Biochemist: Which surface does this minibinder cover? The target is a transcriptional coactivator p15 (PC4) C-terminal domain-containing protein from Planctomycetota, possibly just one domain, and the binder has 67 residues.

Target: MKPEKVFRVGSVSASVFVNTVDTENGKREIRNVNLQRRYKDGDEWKSSSSFGLGDIPQAMSALQLAFDYVAEKEAEVS

Starting binder: SKEEEIDAQVKSFRKLFGKLLKSMFKEFKKEYGDDFEEFAKKLEKSQMKQFDKKLKKFKKKLLKKLQ

Co-folded model of the target and the binder:
Amino acid sequence: MKPEKVFRVGSVSASVFVNTVDTENGKREIRNVNLQRRYKDGDEWKSSSSFGLGDIPQAMSALQLAFDYVAEKEAEVS
Amino acid sequence: SKEEEIDAQVKSFRKLFGKLLKSMFKEFKKEYGDDFEEFAKKLEKSQMKQFDKKLKKFKKKLLKKLQ
Repeated sequence: MKPEKVFRVGSVSASVFVNTVDTENGKREIRNVNLQRRYKDGDEWKSSSSFGLGDIPQAMSALQLAFDYVAEKEAEVS
Repeated sequence: SKEEEIDAQVKSFRKLFGKLLKSMFKEFKKEYGDDFEEFAKKLEKSQMKQFDKKLKKFKKKLLKKLQ
């Protein structure tokens, strides 16, 4: 599954995924955000869902960007 | 109703943000031990307060679209 949008802040990325679900009011899009940190392990770049103290400001910034994006998409409602 | 749908979206977004915050601080606490637990709790509360301000703007934007 590919993300609809990705925001990167330093080592951290916030990826926005879209799913269509059935609700009591019909079909709607549900957006989820996945937060990942990239780190180097040997010569390879890897991703992790865990964050150290130094990663938290970058993670907060990436999350805020993803939130602003999701809010704009939800306000479009089309 | 549209108002109920807006409230559901706001609740869902707040829940998502809180979940990600808790996940990050769970790993932070695991890395640095209980010495930072009080700091992490204060930071979590502060971030939720800031996020609630964004949720208020988000709700206003959605309600404005109904007009």

Structural biologist: A largely helical face, with neighboring strands and loops, that mixes hydrophobic and charged side chains. All structures and binding outcomes here are computed, not measured. Each candidate is compared with the reference, the best design so far.

Biochemist: What does F17S+L43F+K54N do to the starting binder?

Structural biologist: The starting binder has no reliable placement, so its contacts are unknown. These mutations are expected to hurt. The candidate cannot be placed confidently either, leaving the cause open.

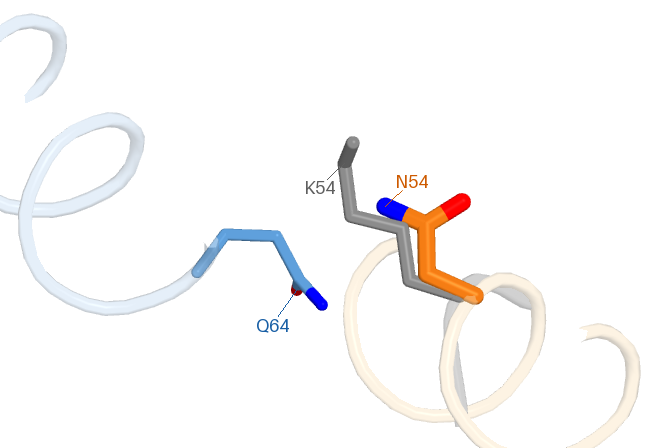
K54N near target Gln64, with the old binder laid onto the new pose, the old side chain gray, the new one orange and target residues blue. In every panel, a dashed line is a polar contact in that particular model; only those that persist from model to model count as bonds in the text.

Biochemist: And F28L+Q47G+L62E?

Structural biologist: Again the old contacts are unknown, and this is a poorer predicted binder. Its position stays uncertain, though glycine might destabilize the binder's second helix.

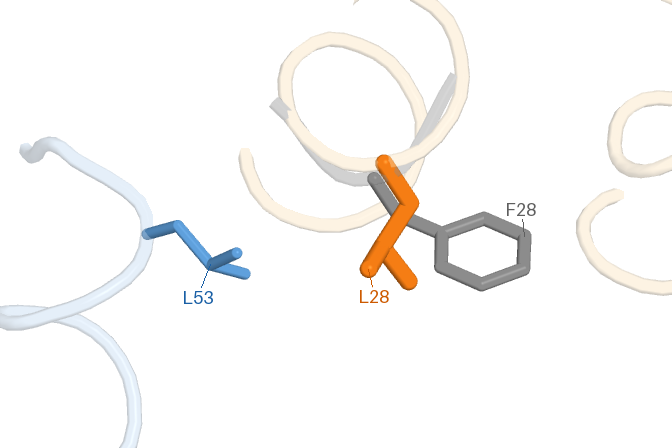
F28L near target Leu53, with the old binder laid onto the new pose.

Biochemist: What about F13Y+F51N?

Structural biologist: These replace a phenylalanine in each binder helix, neither with known partners. The pair is predicted to be deleterious. No dependable pose emerges, so added polarity is only a possible cause.

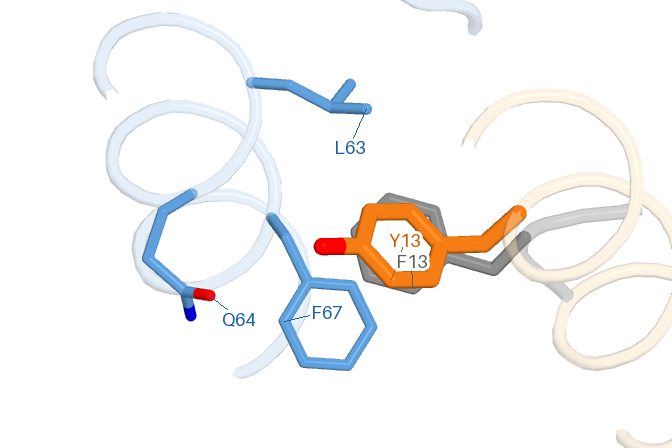
F13Y near target Leu63, Gln64 and Phe67, with the old binder laid onto the new pose.

Biochemist: How does K2R+K15N+L62E fare?

Structural biologist: The original residues have no assignable contacts. This candidate is predicted to improve binding and becomes the reference. Now there is a credible pose: binder Arg2 forms a salt bridge with target Glu74 and lies against target Arg28, despite their like charges. Binder Glu62 meets that same Glu74, another like-charge pairing, while Asn15 has no steady partner. The salt bridge may contribute, but no mutation is isolated, and L62E also appears in a losing candidate.

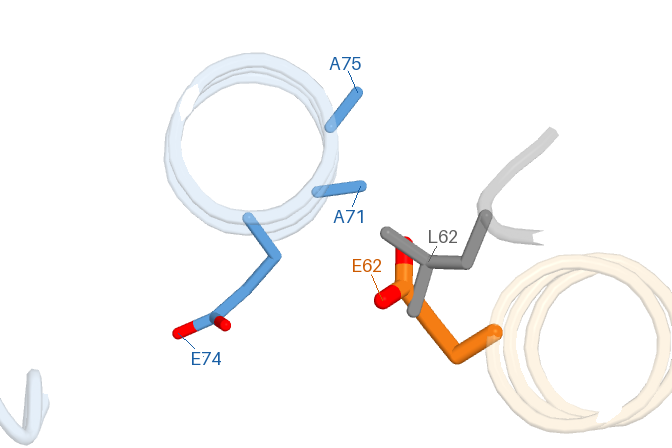
L62E beside target Ala71, Glu74 and Ala75.

Biochemist: From there, what does Q9M+F13Y+F51M do?

Structural biologist: Binder Gln9 hydrogen-bonds to target Glu74, binder Phe13 nestles among target Val33, Leu63, Phe67 and Val70, and binder Phe51 touches target Gln64. The set is predicted to be harmful, and the pose becomes uncertain. Tyrosine's hydroxyl may suit that hydrophobic patch poorly, since burying it without a hydrogen-bond partner is costly.

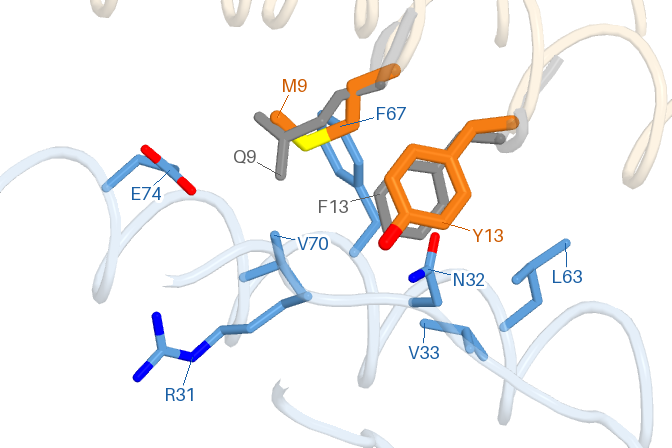
F13Y+Q9M laid onto the reference pose, near target Val33, Leu63, Phe67, Val70 and Glu74.

Biochemist: And E5N+F13D+E27P?

Structural biologist: Besides Phe13 in its patch, this replaces binder Glu5, salt-bridged to target Arg28, and binder Glu27, resting on target Gly52 and Leu53. It is expected to hurt badly. No trustworthy pose remains, plausibly because it removes an ion pair, buries a charge and puts proline in a helix.

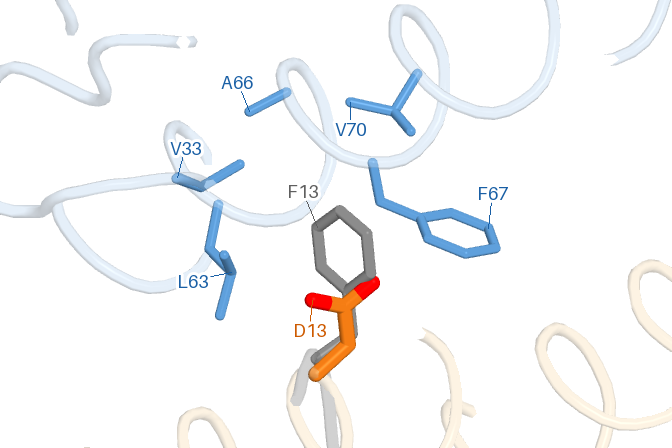
F13D laid onto the reference pose, among target Val33, Leu63, Ala66, Phe67 and Val70.

Biochemist: What happens with R2W+L55W?

Structural biologist: Binder Arg2 pairs with target Glu74, and binder Leu55 leans on target Phe67. The result is a far poorer predicted binder, with no reliable contacts. Tryptophan cannot keep the salt bridge, and may be too bulky at position 55.

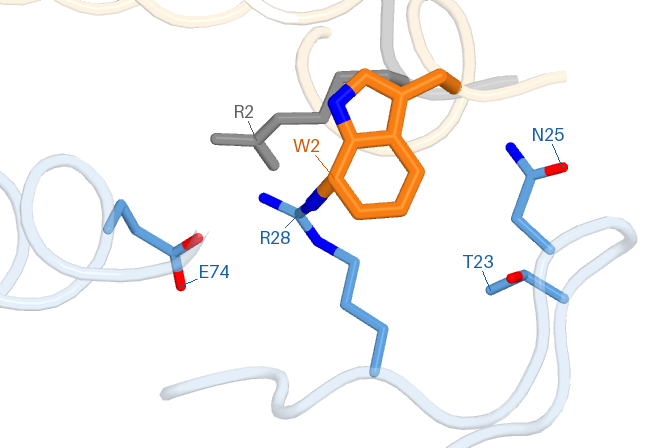
R2W near target Thr23, Asn25, Arg28 and Glu74.

Biochemist: How about R2K+F13Y+F17L?

Structural biologist: Along with Arg2 and Phe13, this changes binder Phe17, which covers target Met60, Leu63 and Gln64. It is predicted to impair binding severely. The placement is doubtful and the blame cannot be divided, but seemingly conservative swaps may add up to a poor fit.

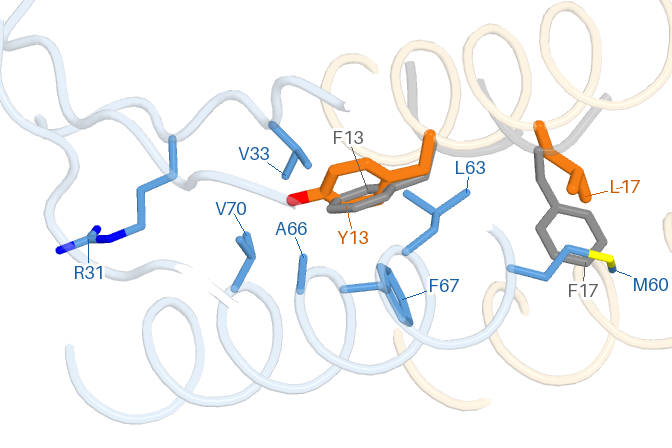
F13Y+F17L near target Val33, Met60, Leu63, Phe67 and Val70.

Biochemist: And L16I+L21Q+F58W?

Structural biologist: Binder Leu16 touches target Val33 and Leu63, Leu21 touches target Met60, and Phe58 spans target Phe67, Ala71 and Glu74. The combination is predicted to be strongly deleterious, and the pose is unresolved. Reshaping two hydrophobic contacts while making another polar probably disrupts packing.

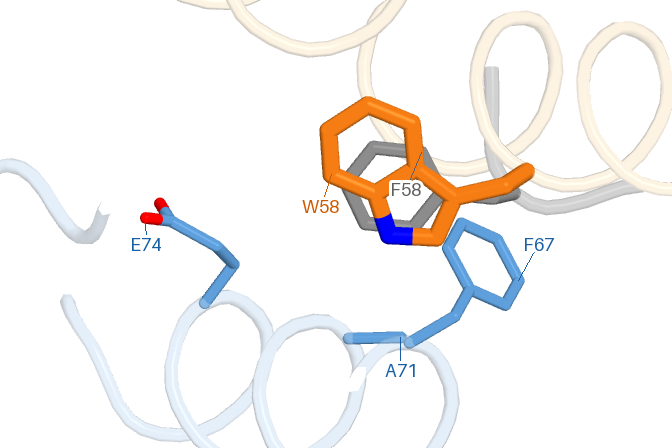
F58W beside target Phe67, Ala71 and Glu74.

Biochemist: What does F17I+S23I+E27H give?

Structural biologist: Binder Phe17 sits by target Met60, Leu63 and Gln64, Ser23 only grazes target Ile56, and Glu27 meets target Gly52 and Leu53. These mutations are expected to hurt greatly. The new contacts are uncertain, though isoleucine branches close to the backbone and may fit position 17 poorly.

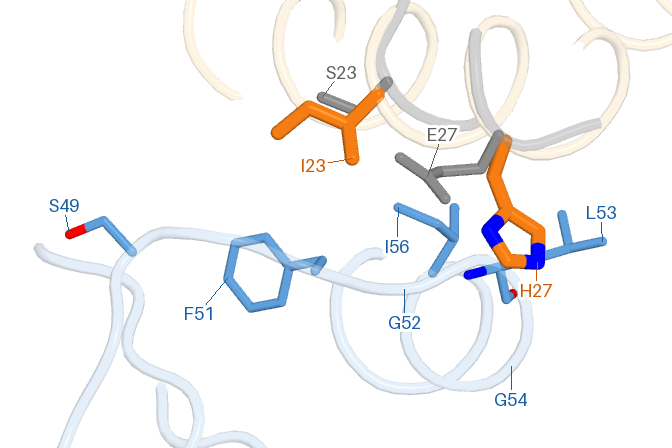
E27H+S23I laid onto the reference pose, near target Phe51, Gly52, Leu53 and Ile56.

Biochemist: And R2F+L55Y+E62I?

Structural biologist: Binder Arg2 and Glu62 both contact target Glu74, and Leu55 contacts target Phe67. This is predicted to be very harmful, with no convincing placement. Any relief of repulsion at position 62 is perhaps outweighed by losing the salt bridge or crowding position 55.

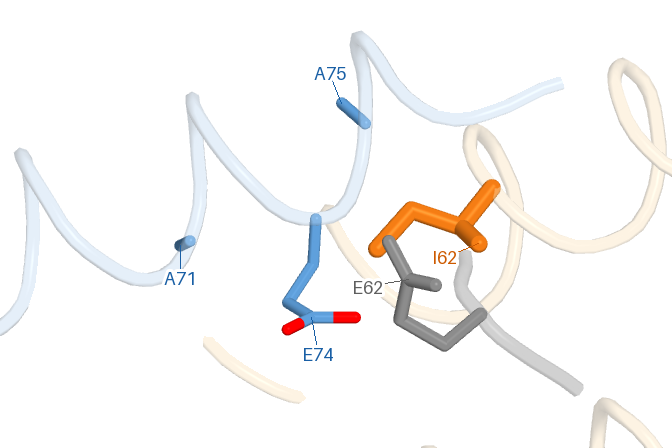
E62I near target Ala71, Glu74 and Ala75.

Biochemist: What about L21K+S23M+E62I?

Structural biologist: Binder Leu21 rests on target Met60, Ser23 brushes target Ile56, and Glu62 adjoins target Glu74. The candidate is a poorer predicted binder. Its pose is unclear, but lysine, like glutamine earlier, may be too polar for position 21.

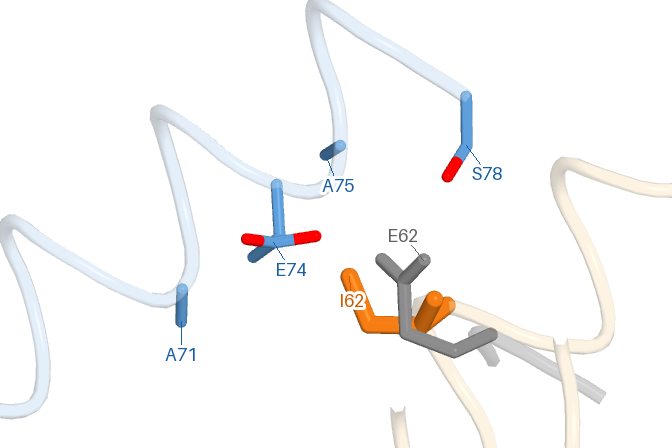
E62I near target Ala71, Glu74, Ala75 and Ser78.

Biochemist: How does F13M+F17K+K65I do?

Structural biologist: Both binder phenylalanines meet the patch around target Leu63, and binder Lys65 hydrogen-bonds to the backbone of target Glu74. Replacing them is predicted to impair binding sharply. The binder cannot be positioned reliably; it probably suffers from losing the ring at 13, adding charge at 17 or giving up that hydrogen bond.

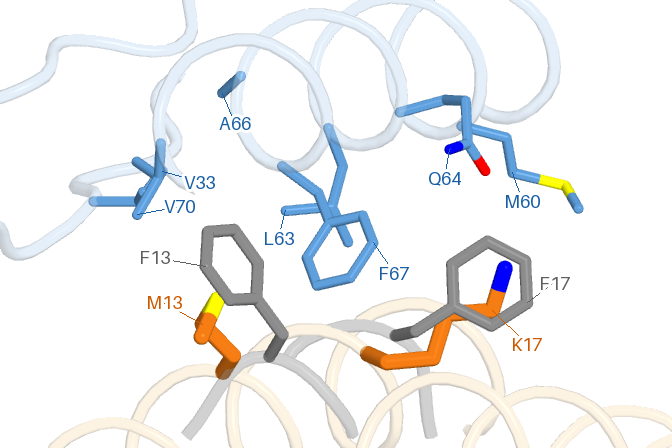
F13M+F17K near target Val33, Met60, Leu63, Gln64 and Phe67.

Biochemist: And Q9I+M24Y?

Structural biologist: Binder Gln9 hydrogen-bonds to target Glu74, and Met24 touches target Ile56. This is a far better predicted binder and becomes the reference. Ile9 still lies against Glu74, without the hydrogen bond, while Tyr24 covers both target Leu53 and Ile56.

Elsewhere, binder Arg2 gains a hydrogen bond to the backbone of target Glu74 and contact with target Val77, and Phe13 reaches target Ala66. Binder Glu62's charge no longer sits close to Glu74, and binder Lys65 loses its hydrogen bond there. Broader hydrophobic coverage and a small resettling could explain the gain, though neither mutation can be credited alone.

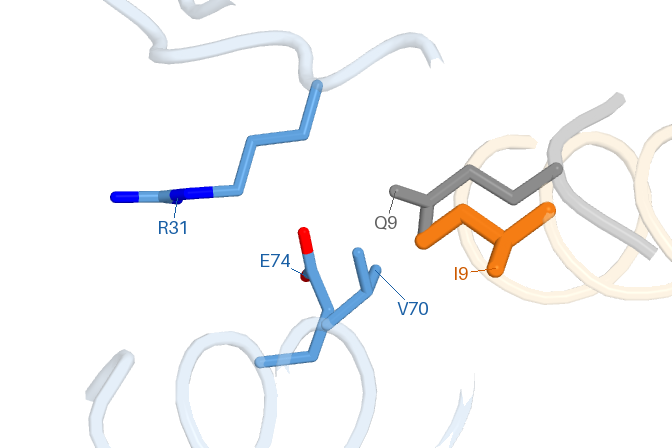
Q9I beside target Arg31, Val70 and Glu74.

Biochemist: What does F17M+E31A+K64A do?

Structural biologist: Binder Phe17 contacts target Met60, Leu63 and Gln64, Glu31 contacts target Leu53, and binder Lys64 has no consistent partner. The set is predicted to be beneficial and is carried forward. Met17 keeps Met60 and Leu63, Ala31 just skims Leu53, and Ala64 remains unengaged, while binder Phe51 picks up target Phe67. Flexible methionine may ease packing, or removing a charge beside Leu53 may help; the contacts do not settle it.

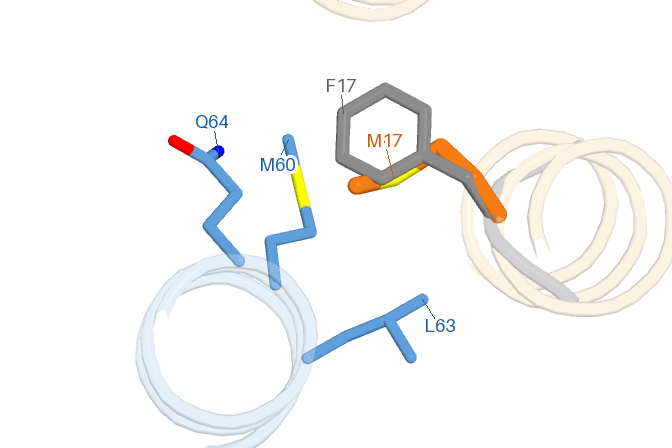
F17M beside target Met60, Leu63 and Gln64.

Biochemist: And F28L+S46D+K54R?

Structural biologist: Binder Phe28 touches target Leu53, Ser46 has no steady contact, and Lys54 lies on target Phe67 while salt-bridging to target Asp68. The change is predicted to be neutral, so the reference stays. Leu28 still reaches Leu53, Asp46 finds no partner, and Arg54 keeps the salt bridge but leaves Phe67. Preserving most interactions probably explains the tie.

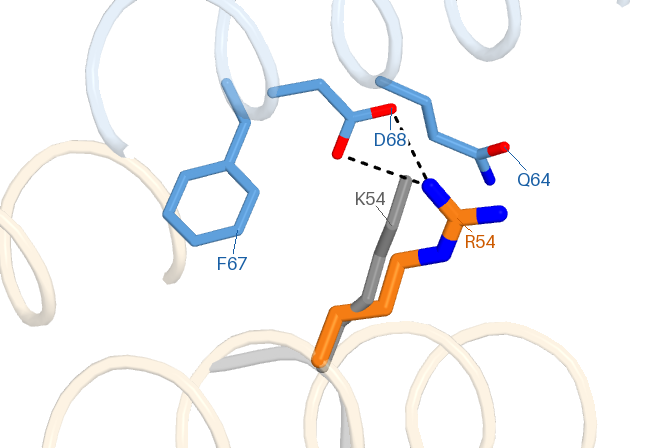
K54R near target Gln64, Phe67 and Asp68.

Biochemist: Which design is best overall?

Structural biologist: The one carrying K2R+Q9I+K15N+F17M+M24Y+E31A+L62E+K64A, a far better predicted binder than the start, with a confidently modelled interface.

Its sequence: SREEEIDAIVKSFRNLMGKLLKSYFKEFKKAYGDDFEEFAKKLEKSQMKQFDKKLKKFKKKELAKLQ

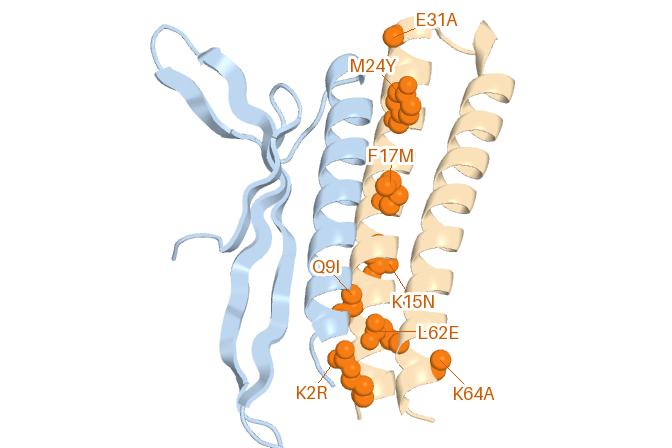
The final complex, with the target pale blue, the binder pale orange and side chains that differ from the start as orange spheres.

Biochemist: So what does this target want from a binder?

Structural biologist: The predictions favor a hydrophobic face built from both helices. On the first, Phe13 fills the patch around target Leu63, Phe67 and Val70, Leu16, Met17, Leu20 and Leu21 cover the area around target Met60 and Leu63, and Tyr24 spans target Leu53 and Ile56. Binder position 9 accepts isoleucine, and position 28 apparently takes phenylalanine or leucine. On the second helix, Phe51, Leu55 and Phe58 surround target Phe67.

At the edges, they favor complementary charges: binder Arg2 for target Glu74, Glu5 for target Arg28, and lysine or arginine at 54 for target Asp68. They disfavor candidates that replace Phe13, put polar side chains at 17 or 21, put aromatics at 2 and 55, or add proline or glycine within the helices. Even leucine and isoleucine at 17 appear only in poorer candidates. Because the mutations come in groups, each single-position preference remains an inference.